Scientist: The target is an alpha-D-phosphohexomutase alpha/beta/alpha domain-containing protein from Streptomyces.

Target sequence: MVADLSQLVKAYDVRGVVPDQWDESLAELFGAAFVQVTAADAIVIGHDMRPTSPGLSGAFARGAAARGADVTLIGLCSTDQLYYASGALDLPGAMFTASHNPAQYNGIKMCRAGAAPVGQDTGLREIRTLVEQWSEGAPQPPRPPPPARSRNGTPSPITRPTSWPWSTSHPSAP

Starting minibinder: QEKMTLEELKEYLKENNVYFSNFLKNPRYSPERREKLKEVFKPILQGYAKDGLVDEDIVEELEKELFN

Co-folded model of the target and the binder:
């Protein structure tokens, strides 16, 4: 059980070897912690072309959604494109990338709405603390009820439609 | 270099966690928010054509399906 994420959570990002230092289970906890710390109603997520990026970003999205946030997955993009999306949509965001690191690495660059970086003094320390606690078995607090605006859309003839016009489900891990 | 068909592009996007429909059709989002979404997604899709993954005509066809 990982109780100390000091080698994973850096000054301004999350970065480490997959799956040795972190995996989709931790990514899911990071997604939940990100929503908890930012108090976000909605977020945007993108990822780079690394083989682990779709799985990690999907797990992060599941964790965020479990905390009540709407999640927009913009898929394969550059870091600048994710930041543009955060600014244009006025949403907190997360980009899965490890830039120049070897292929086994992945990481998360998180921002608040307007592409404002999340670093140690602006929420990353708190995110790390929550992920450490939850990875050790501490229960997550109850998720808050959805905002009143989201309840206005609740009566839908399609309760859980496909995410795509041509798809009935999210991709699953093999 | 092999370029994707429209159906291959759709599968590629699905495999890479690109889920437009919850976002573009979400009744909680204003028309202004939906226009900003188009501004976010169009350059990303056009980048796939610029990178040689798909022909520009296929990207235009997908954009019509998603944004119209």
């Amino acid at each position: 059980m990982v109780a100390d994420l000091s080698q994973l959570v850096k000054a301004y990002d999350v970065r480490g070897v997959v799956p040795d230092q972190w995996d989709e289970s931790l990514a899911e906890l990071f997604g939940a912690a990100f929503v908890q710390v930012t108090a976000a109603d909605a977020i945007v997520i993108g990822h780079d072309m690394r083989p682990t990026s779709p799985g990690l970003s999907g797990a992060f999205a599941r964790g965020a959604a479990a905390r009540g946030a709407d999640v927009t997955l913009i898929g394969l993009c550059s870091t600048d494109q994710l930041y543009y999306a955060s600014g244009a949509l006025d949403l907190p965001g997360a980009m899965f990338t490890a830039s120049h690191n070897p292929a086994q690495y992945n990481g998360i660059k998180m921002c608040r709405a307007g592409a404002a970086p999340v670093g140690q003094d602006t929420g990353l320390r708190e995110i790390r603390t929550l992920v450490e606690q939850w990875s050790e078995g501490a229960p997550q607090p109850p998720r808050p009820p959805p905002p009143a605006r989201s309840r206005n859309g609740t009566p839908s003839p399609i309760t859980r439609p496909t995410s795509w016009p041509w798809s009935t489900s999210h991709p699953s891990a093999p | 270099q092999e370029k994707m068909t429209l159906e291959e592009l759709k599968e590629y996007l699905k495999e890479n966690n690109v889920y437009f429909s919850n976002f573009l059709k979400n009744p909680r989002y204003s028309p202004e928010r939906r226009e900003k979404l188009k501004e976010v997604f169009k350059p990303i899709l056009q980048g796939y054509a610029k990178d040689g993954l798909v022909d520009e005509d296929i990207v235009e066809e997908l954009e019509k399906e998603l944004f119209n």

Colleague: All the structures and outcomes here are computed rather than measured, so real binding may differ.

Scientist: The first trial is Y12N+L13Y, in the binder's first helix. Tyr12 grazes the target's Leu76, and Leu13 rests against its Trp164. Is the pair expected to be affinity-enhancing or affinity-reducing?

Colleague: Expected to be reducing, with no reliable placement for the binder. Asparagine gives up an aromatic ring, while tyrosine adds bulk beside the tryptophan. Either could be responsible.

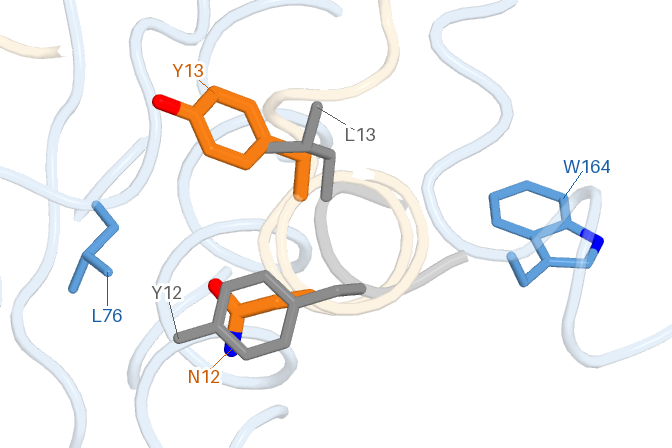
Y12N+L13Y with target Leu76 and Trp164, showing old side chains in gray, new ones in orange and target residues in blue. Only one of the repeated predictions is pictured each time, with dashes for its possible hydrogen bonds; the description keeps to bonds found in a majority of the models.

Scientist: Take L13I alone, at that same contact with target Trp164. Does it improve predicted binding, or is it a liability?

Colleague: It's a predicted liability, and the docking is again uncertain. Isoleucine is just as greasy as leucine but branches closer to the backbone, so the position probably depends on shape.

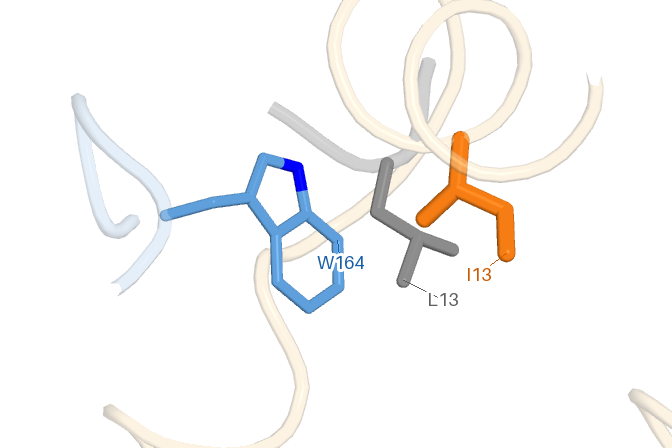
L13I beside target Trp164.

Scientist: In Y12D+R33M, Tyr12 starts with its light touch on target Leu76, and Arg33, in the third helix, skims target Leu89 and Leu91. Is this variant predicted to bind more tightly than the baseline?

Colleague: No, less tightly, with no dependable pose. Such faint contacts explain little. Losing the ring or shifting the charge toward negative could matter, but the swaps can't be separated.

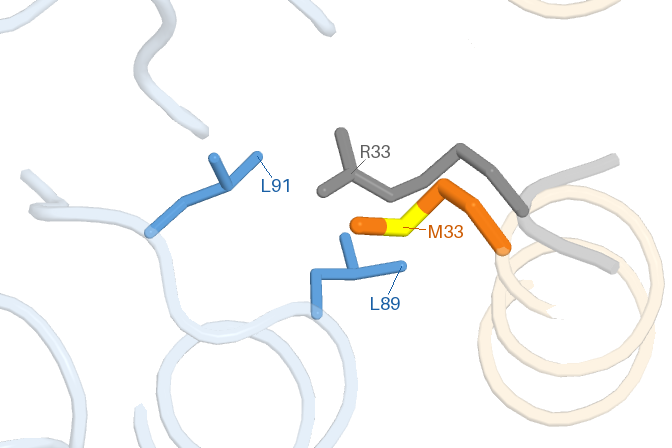
R33M near target Leu89 and Leu91.

Scientist: Glu15, in the first helix, only brushes target Pro54 and Pro171. True or false: E15R would outperform the baseline in predicted binding.

Colleague: False, the two would roughly tie, so the baseline stays. Arg15 still brushes Pro54, while binder Arg28 loses its salt bridge to target Asp70. Tolerating a charge reversal suggests that position 15 is peripheral.

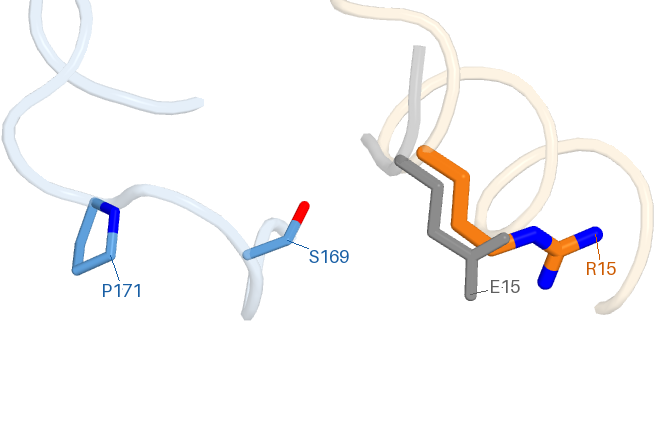
E15R with target Ser169 and Pro171.

Scientist: The binder's loop residue Asn17 hydrogen-bonds to target Ser57 and the Pro54 backbone, and lies against Pro54 and Leu73. Is N17E expected to raise or lower affinity?

Colleague: Expected to lower it, and no convincing complex emerges. Asparagine's amide can both donate and accept hydrogen bonds. Glutamate is longer, charged and unable to donate through its side chain, which probably suits this spot poorly.

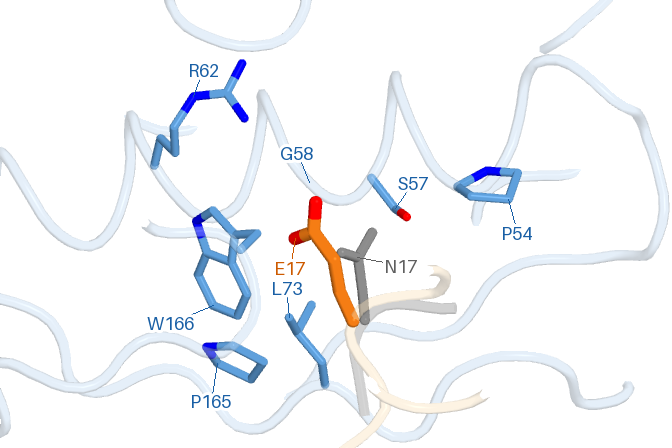
N17E among target Pro54, Ser57, Gly58 and Leu73.

Scientist: V40I+F41V changes the third helix. Val40 sits against target Ile74, Tyr84, Ala85 and Leu89, and Phe41 against Ile74. Is that a predicted improvement or a liability?

Colleague: It improves predicted binding and becomes the baseline. Ile40 covers Tyr84, Ala85 and Leu89 but leaves Ile74, which Val41 still meets. The binder shifts, and its Tyr29 gains a hydrogen bond to target Asp70. Binder Asn17 stops leaning on target Pro54, and binder Tyr48 loses its bond to the target's Leu76 backbone. Redistributing bulk may fit this hydrophobic patch better, though neither swap can take the credit alone.

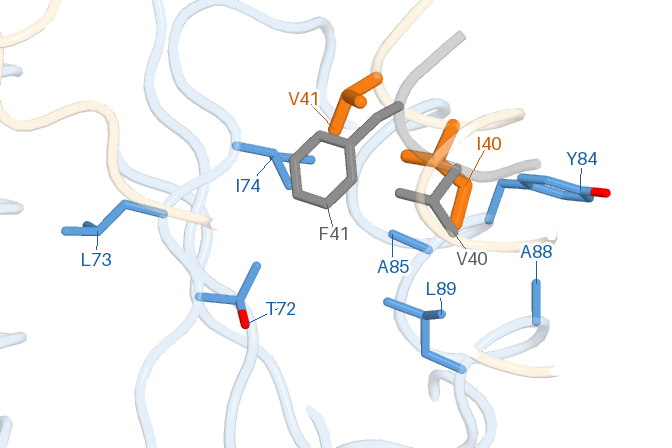
V40I+F41V against target Ile74, Tyr84, Ala85 and Leu89.

Scientist: Next is N17S+S21D. Asn17 now bonds to the target's Pro54 backbone and touches its Gly58, while Ser21, in the second helix, contacts target Pro165. Does the model have this binding more tightly than the baseline?

Colleague: No, far less tightly, and it can't place the binder with confidence. Serine may be too short to stand in for the amide, and aspartate would bring a charge beside a nonpolar proline. Either might contribute.

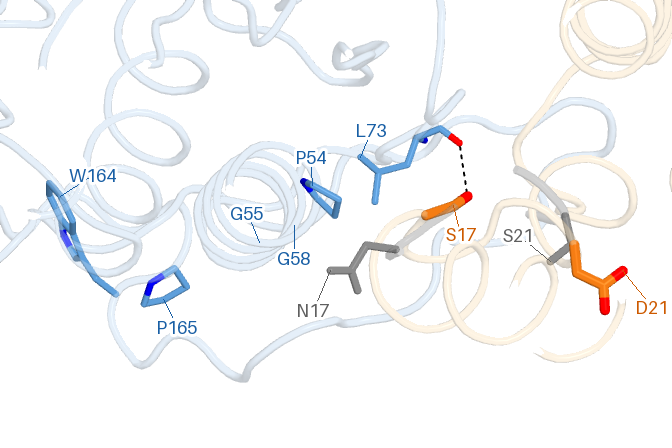
N17S+S21D with target Pro54, Gly58 and Pro165.

Scientist: Tyr29, in a binder loop, touches and hydrogen-bonds to target Asp70. Ile44, in the third helix, lies on target Ile74 and Cys77. True or false: Y29D+I44M is predicted to outperform the baseline.

Colleague: False, it's predicted to underperform badly, with no trustworthy docking. Aspartate could repel Asp70, and flexible methionine may fill the hydrophobic contact less well. The pair doesn't tell us which matters more.

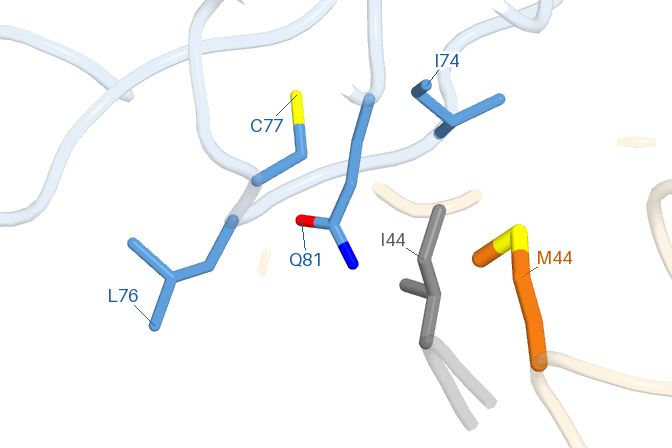
I44M near target Ile74, Leu76, Cys77 and Gln81.

Scientist: Arg28, in that same loop, is only loosely in touch with target Asp41, Asp70 and Arg151 on this baseline. Is R28Q expected to enhance or reduce affinity?

Colleague: Expected to reduce it sharply, leaving the binding mode unresolved. The light contacts don't account for so large a drop. Perhaps a positive charge near those aspartates helps even without a steady salt bridge.

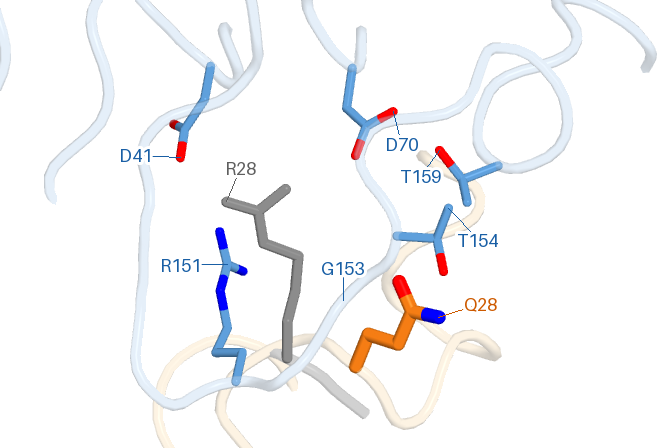
R28Q with target Asp41, Asp70 and Arg151.

Scientist: Consider Y19V+Y29H. The loop residue Tyr19 makes a backbone-to-backbone hydrogen bond with target Leu73, and rests on that residue and target Trp164. Tyr29 has its bond to target Asp70. Do the swaps help or hurt predicted binding?

Colleague: They hurt it in the prediction. Val19 keeps the backbone bond but loses the side-chain packing, and His29 merely grazes target Ala42 and Asp70. In the shifted pose, binder Phe20 and Phe23 reach target Ile74 and Thr72, while binder Val41 leaves Ile74. The gains apparently don't repay the losses.

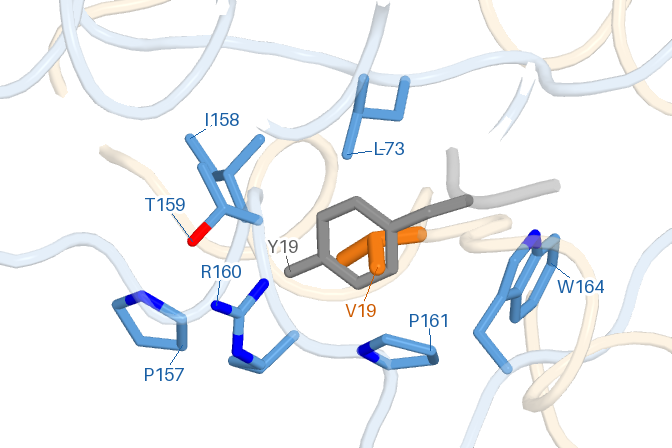
Y19V beside target Leu73 and Trp164.

Scientist: Lys36, in the third helix, makes glancing contact with target Ala88 and Leu89. Is the K36F variant predicted to bind more tightly than the baseline?

Colleague: No, much less tightly, and its position on the target is uncertain. The old contacts offer little explanation. A rigid ring may fit this edge worse than flexible lysine, or the lost charge may matter.

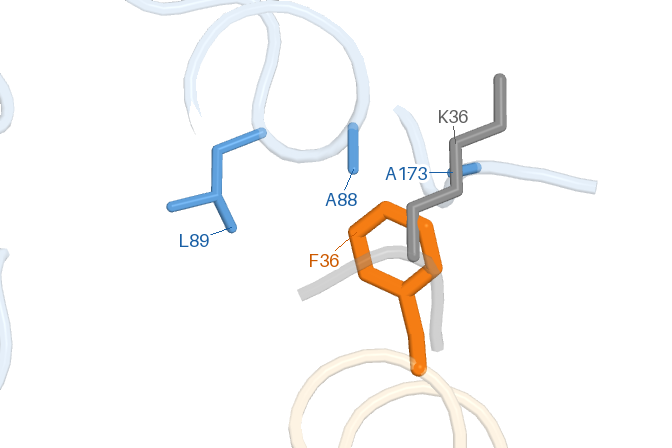
K36F near target Ala88 and Leu89.

Scientist: Gly47, also in the third helix, has no consistent contact with the target. True or false: G47S would beat the baseline in predicted binding.

Colleague: True, it's predicted to beat it, and it becomes the baseline. Ser47 has no consistent contact either, but binder Asn17 gains a backbone-to-backbone hydrogen bond with target Gly75. The effect looks indirect, perhaps because replacing flexible glycine steadies the helix.

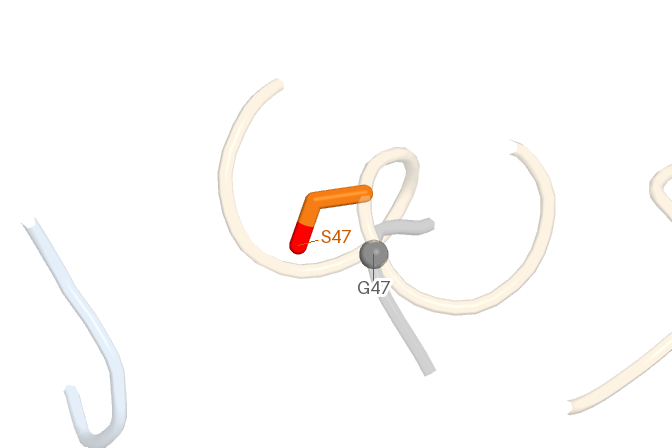
G47S, with no target residue close enough to be drawn.

Scientist: On this baseline, binder Arg28 forms a salt bridge with target Asp41. Is R28W expected to be affinity-enhancing or affinity-reducing?

Colleague: Expected to be strongly reducing, with no credible docked arrangement. Tryptophan can't form that salt bridge. Both it and glutamine remove the positive charge, so charge is a plausible common cause.

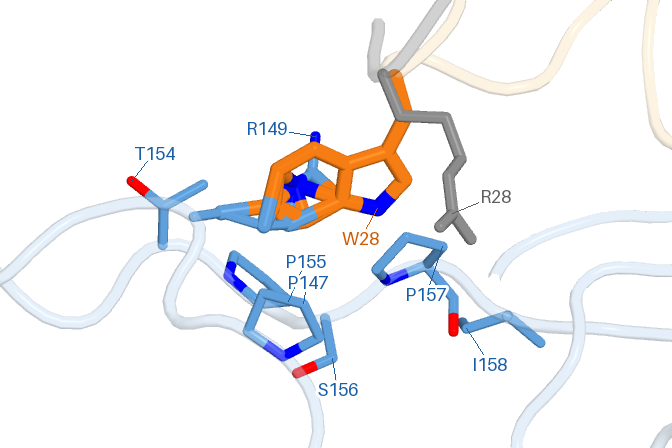
R28W with target Pro147, Arg149, Thr154 and Pro157.

Scientist: In N26I+R33D, the loop residue Asn26 has no lasting target contact, while Arg33 now hydrogen-bonds to the target's Leu89 backbone. Does the pair improve predicted binding, or is it a liability?

Colleague: It's a large predicted liability, and the complex is poorly defined. Aspartate can't donate a hydrogen bond to a backbone carbonyl as arginine can. Isoleucine might also disturb the loop, so the blame stays open.

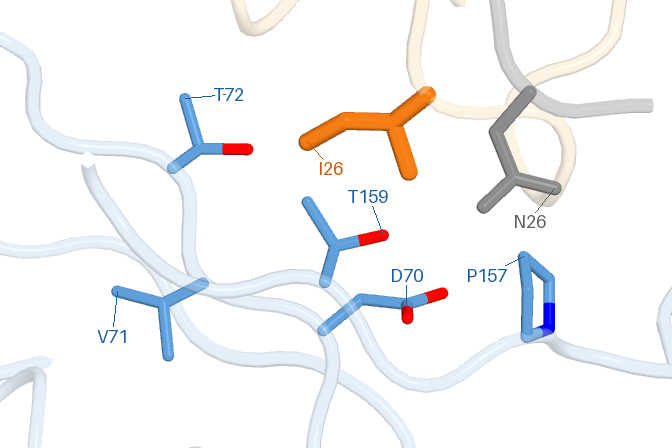
N26I near target Asp70, Val71 and Thr72.

Scientist: Binder Asn17 now hydrogen-bonds to target Pro54, Ser57 and Gly75, and nestles against target Leu73 and Trp166. Would N17K give tighter predicted binding than the baseline?

Colleague: No, far weaker predicted binding, without a settled pose. Lysine can donate hydrogen bonds, but it's long and charged. Given the glutamate result, this site seems to prefer a compact, neutral amide to either charge.

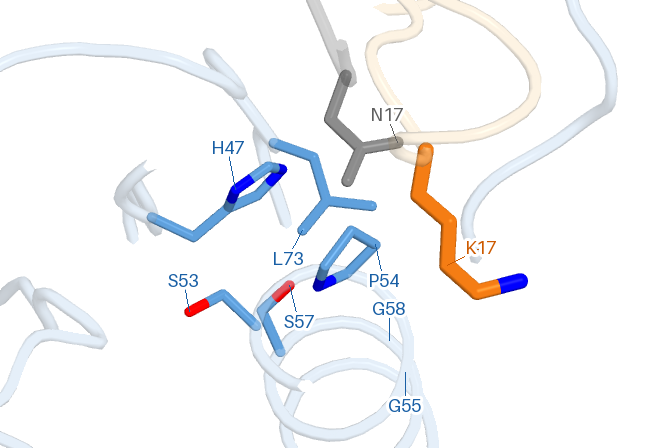
N17K among target Pro54, Ser57 and Leu73.

Scientist: N17D+F20L changes that same asparagine along with the loop residue Phe20, which skims target Thr72 and Leu73. True or false: this variant would outperform the baseline in the predictions.

Colleague: False, it's predicted to underperform. Asp17 holds no stable contact, and Leu20 only brushes target Leu73 and Ile74. The binder moves, bringing its Tyr12 against target His47 and into hydrogen bonds with the target's Asp48 and Met49 backbones. Binder Asn16, Tyr19 and Asn22 lose their bonds to target His47, Leu73 and Asp70, respectively. Aspartate has asparagine's size without its side-chain donor, which may explain the rearrangement, though F20L could contribute.

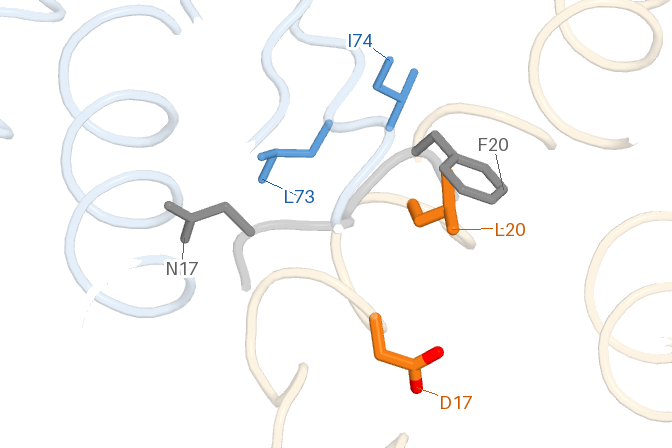
N17D+F20L with target Leu73 and Ile74, the old binder laid onto the new pose.

Scientist: R28K+R33K replaces the arginine that pairs with target Asp41 and the one bonded to the target's Leu89 backbone. Is it expected to enhance or reduce affinity?

Colleague: Expected to enhance it, so it's carried forward. The pose shifts, Lys33 keeps the bond to Leu89, and Lys28 only lightly touches target Asp41 and Asp70. Keeping both positive charges may be why the swaps are tolerated, but the contacts don't explain the gain or assign it to either one.

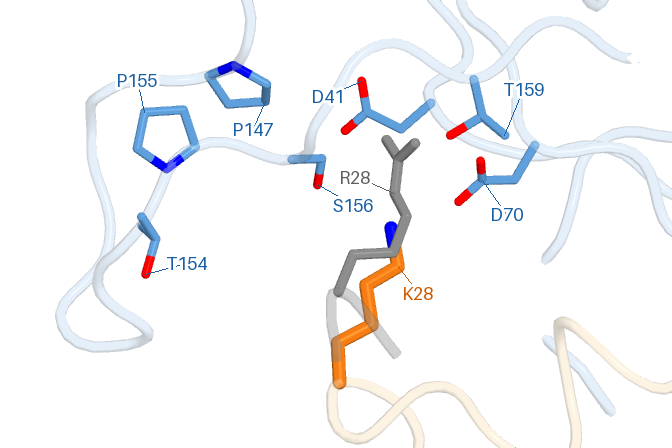
R28K near target Asp41 and Asp70.

Scientist: Which design comes out best overall?

Colleague: That one, carrying R28K+R33K+V40I+F41V+G47S. Its predicted binding is far better than the starting design's, and its interface is modelled with confidence.

Final sequence: QEKMTLEELKEYLKENNVYFSNFLKNPKYSPEKREKLKEIVKPILQSYAKDGLVDEDIVEELEKELFN

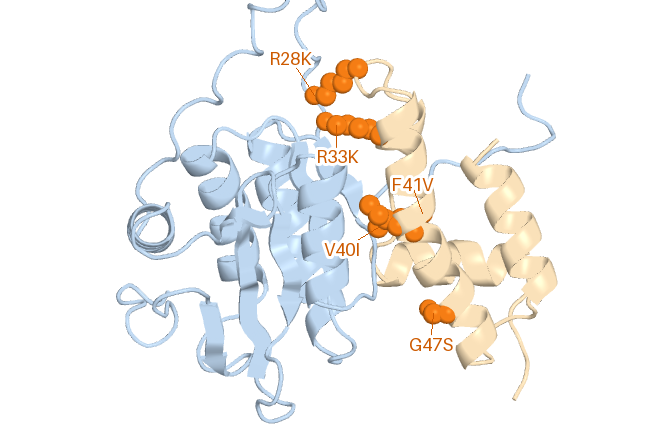
The final complex, with the target in pale blue, the binder in pale orange and side chains that differ from the start as orange spheres.

Scientist: So what does this target want from a binder?

Colleague: The predictions favor a polar anchor alongside a fitted hydrophobic face. Binder Asn17 is the anchor, bonding to target Pro54, Ser57 and Gly75, and every variant replacing it fares worse. Nearby, binder Asn16, Tyr19 and Asn22 hydrogen-bond to target His47, Leu73 and Val71, with Tyr19 also lying against target Leu73 and Pro165.

The hydrophobic face appears to suit aliphatic side chains in the third helix: binder Ile40 on target Tyr84, Ala85 and Leu89, with binder Val41 and Ile44 on target Ile74. Binder Phe23 and Leu37 add cover for Leu89.

Around that face, the predictions favor positive side chains at binder position 28, near the target's aspartates, and 33, bonded to its Leu89 backbone. They also favor keeping binder Leu13 and Lys36, and serine over glycine at 47. They argue against a charge at 17, losing the charge at 28, and putting aromatic bulk at 36 just because its neighbors on the target are hydrophobic.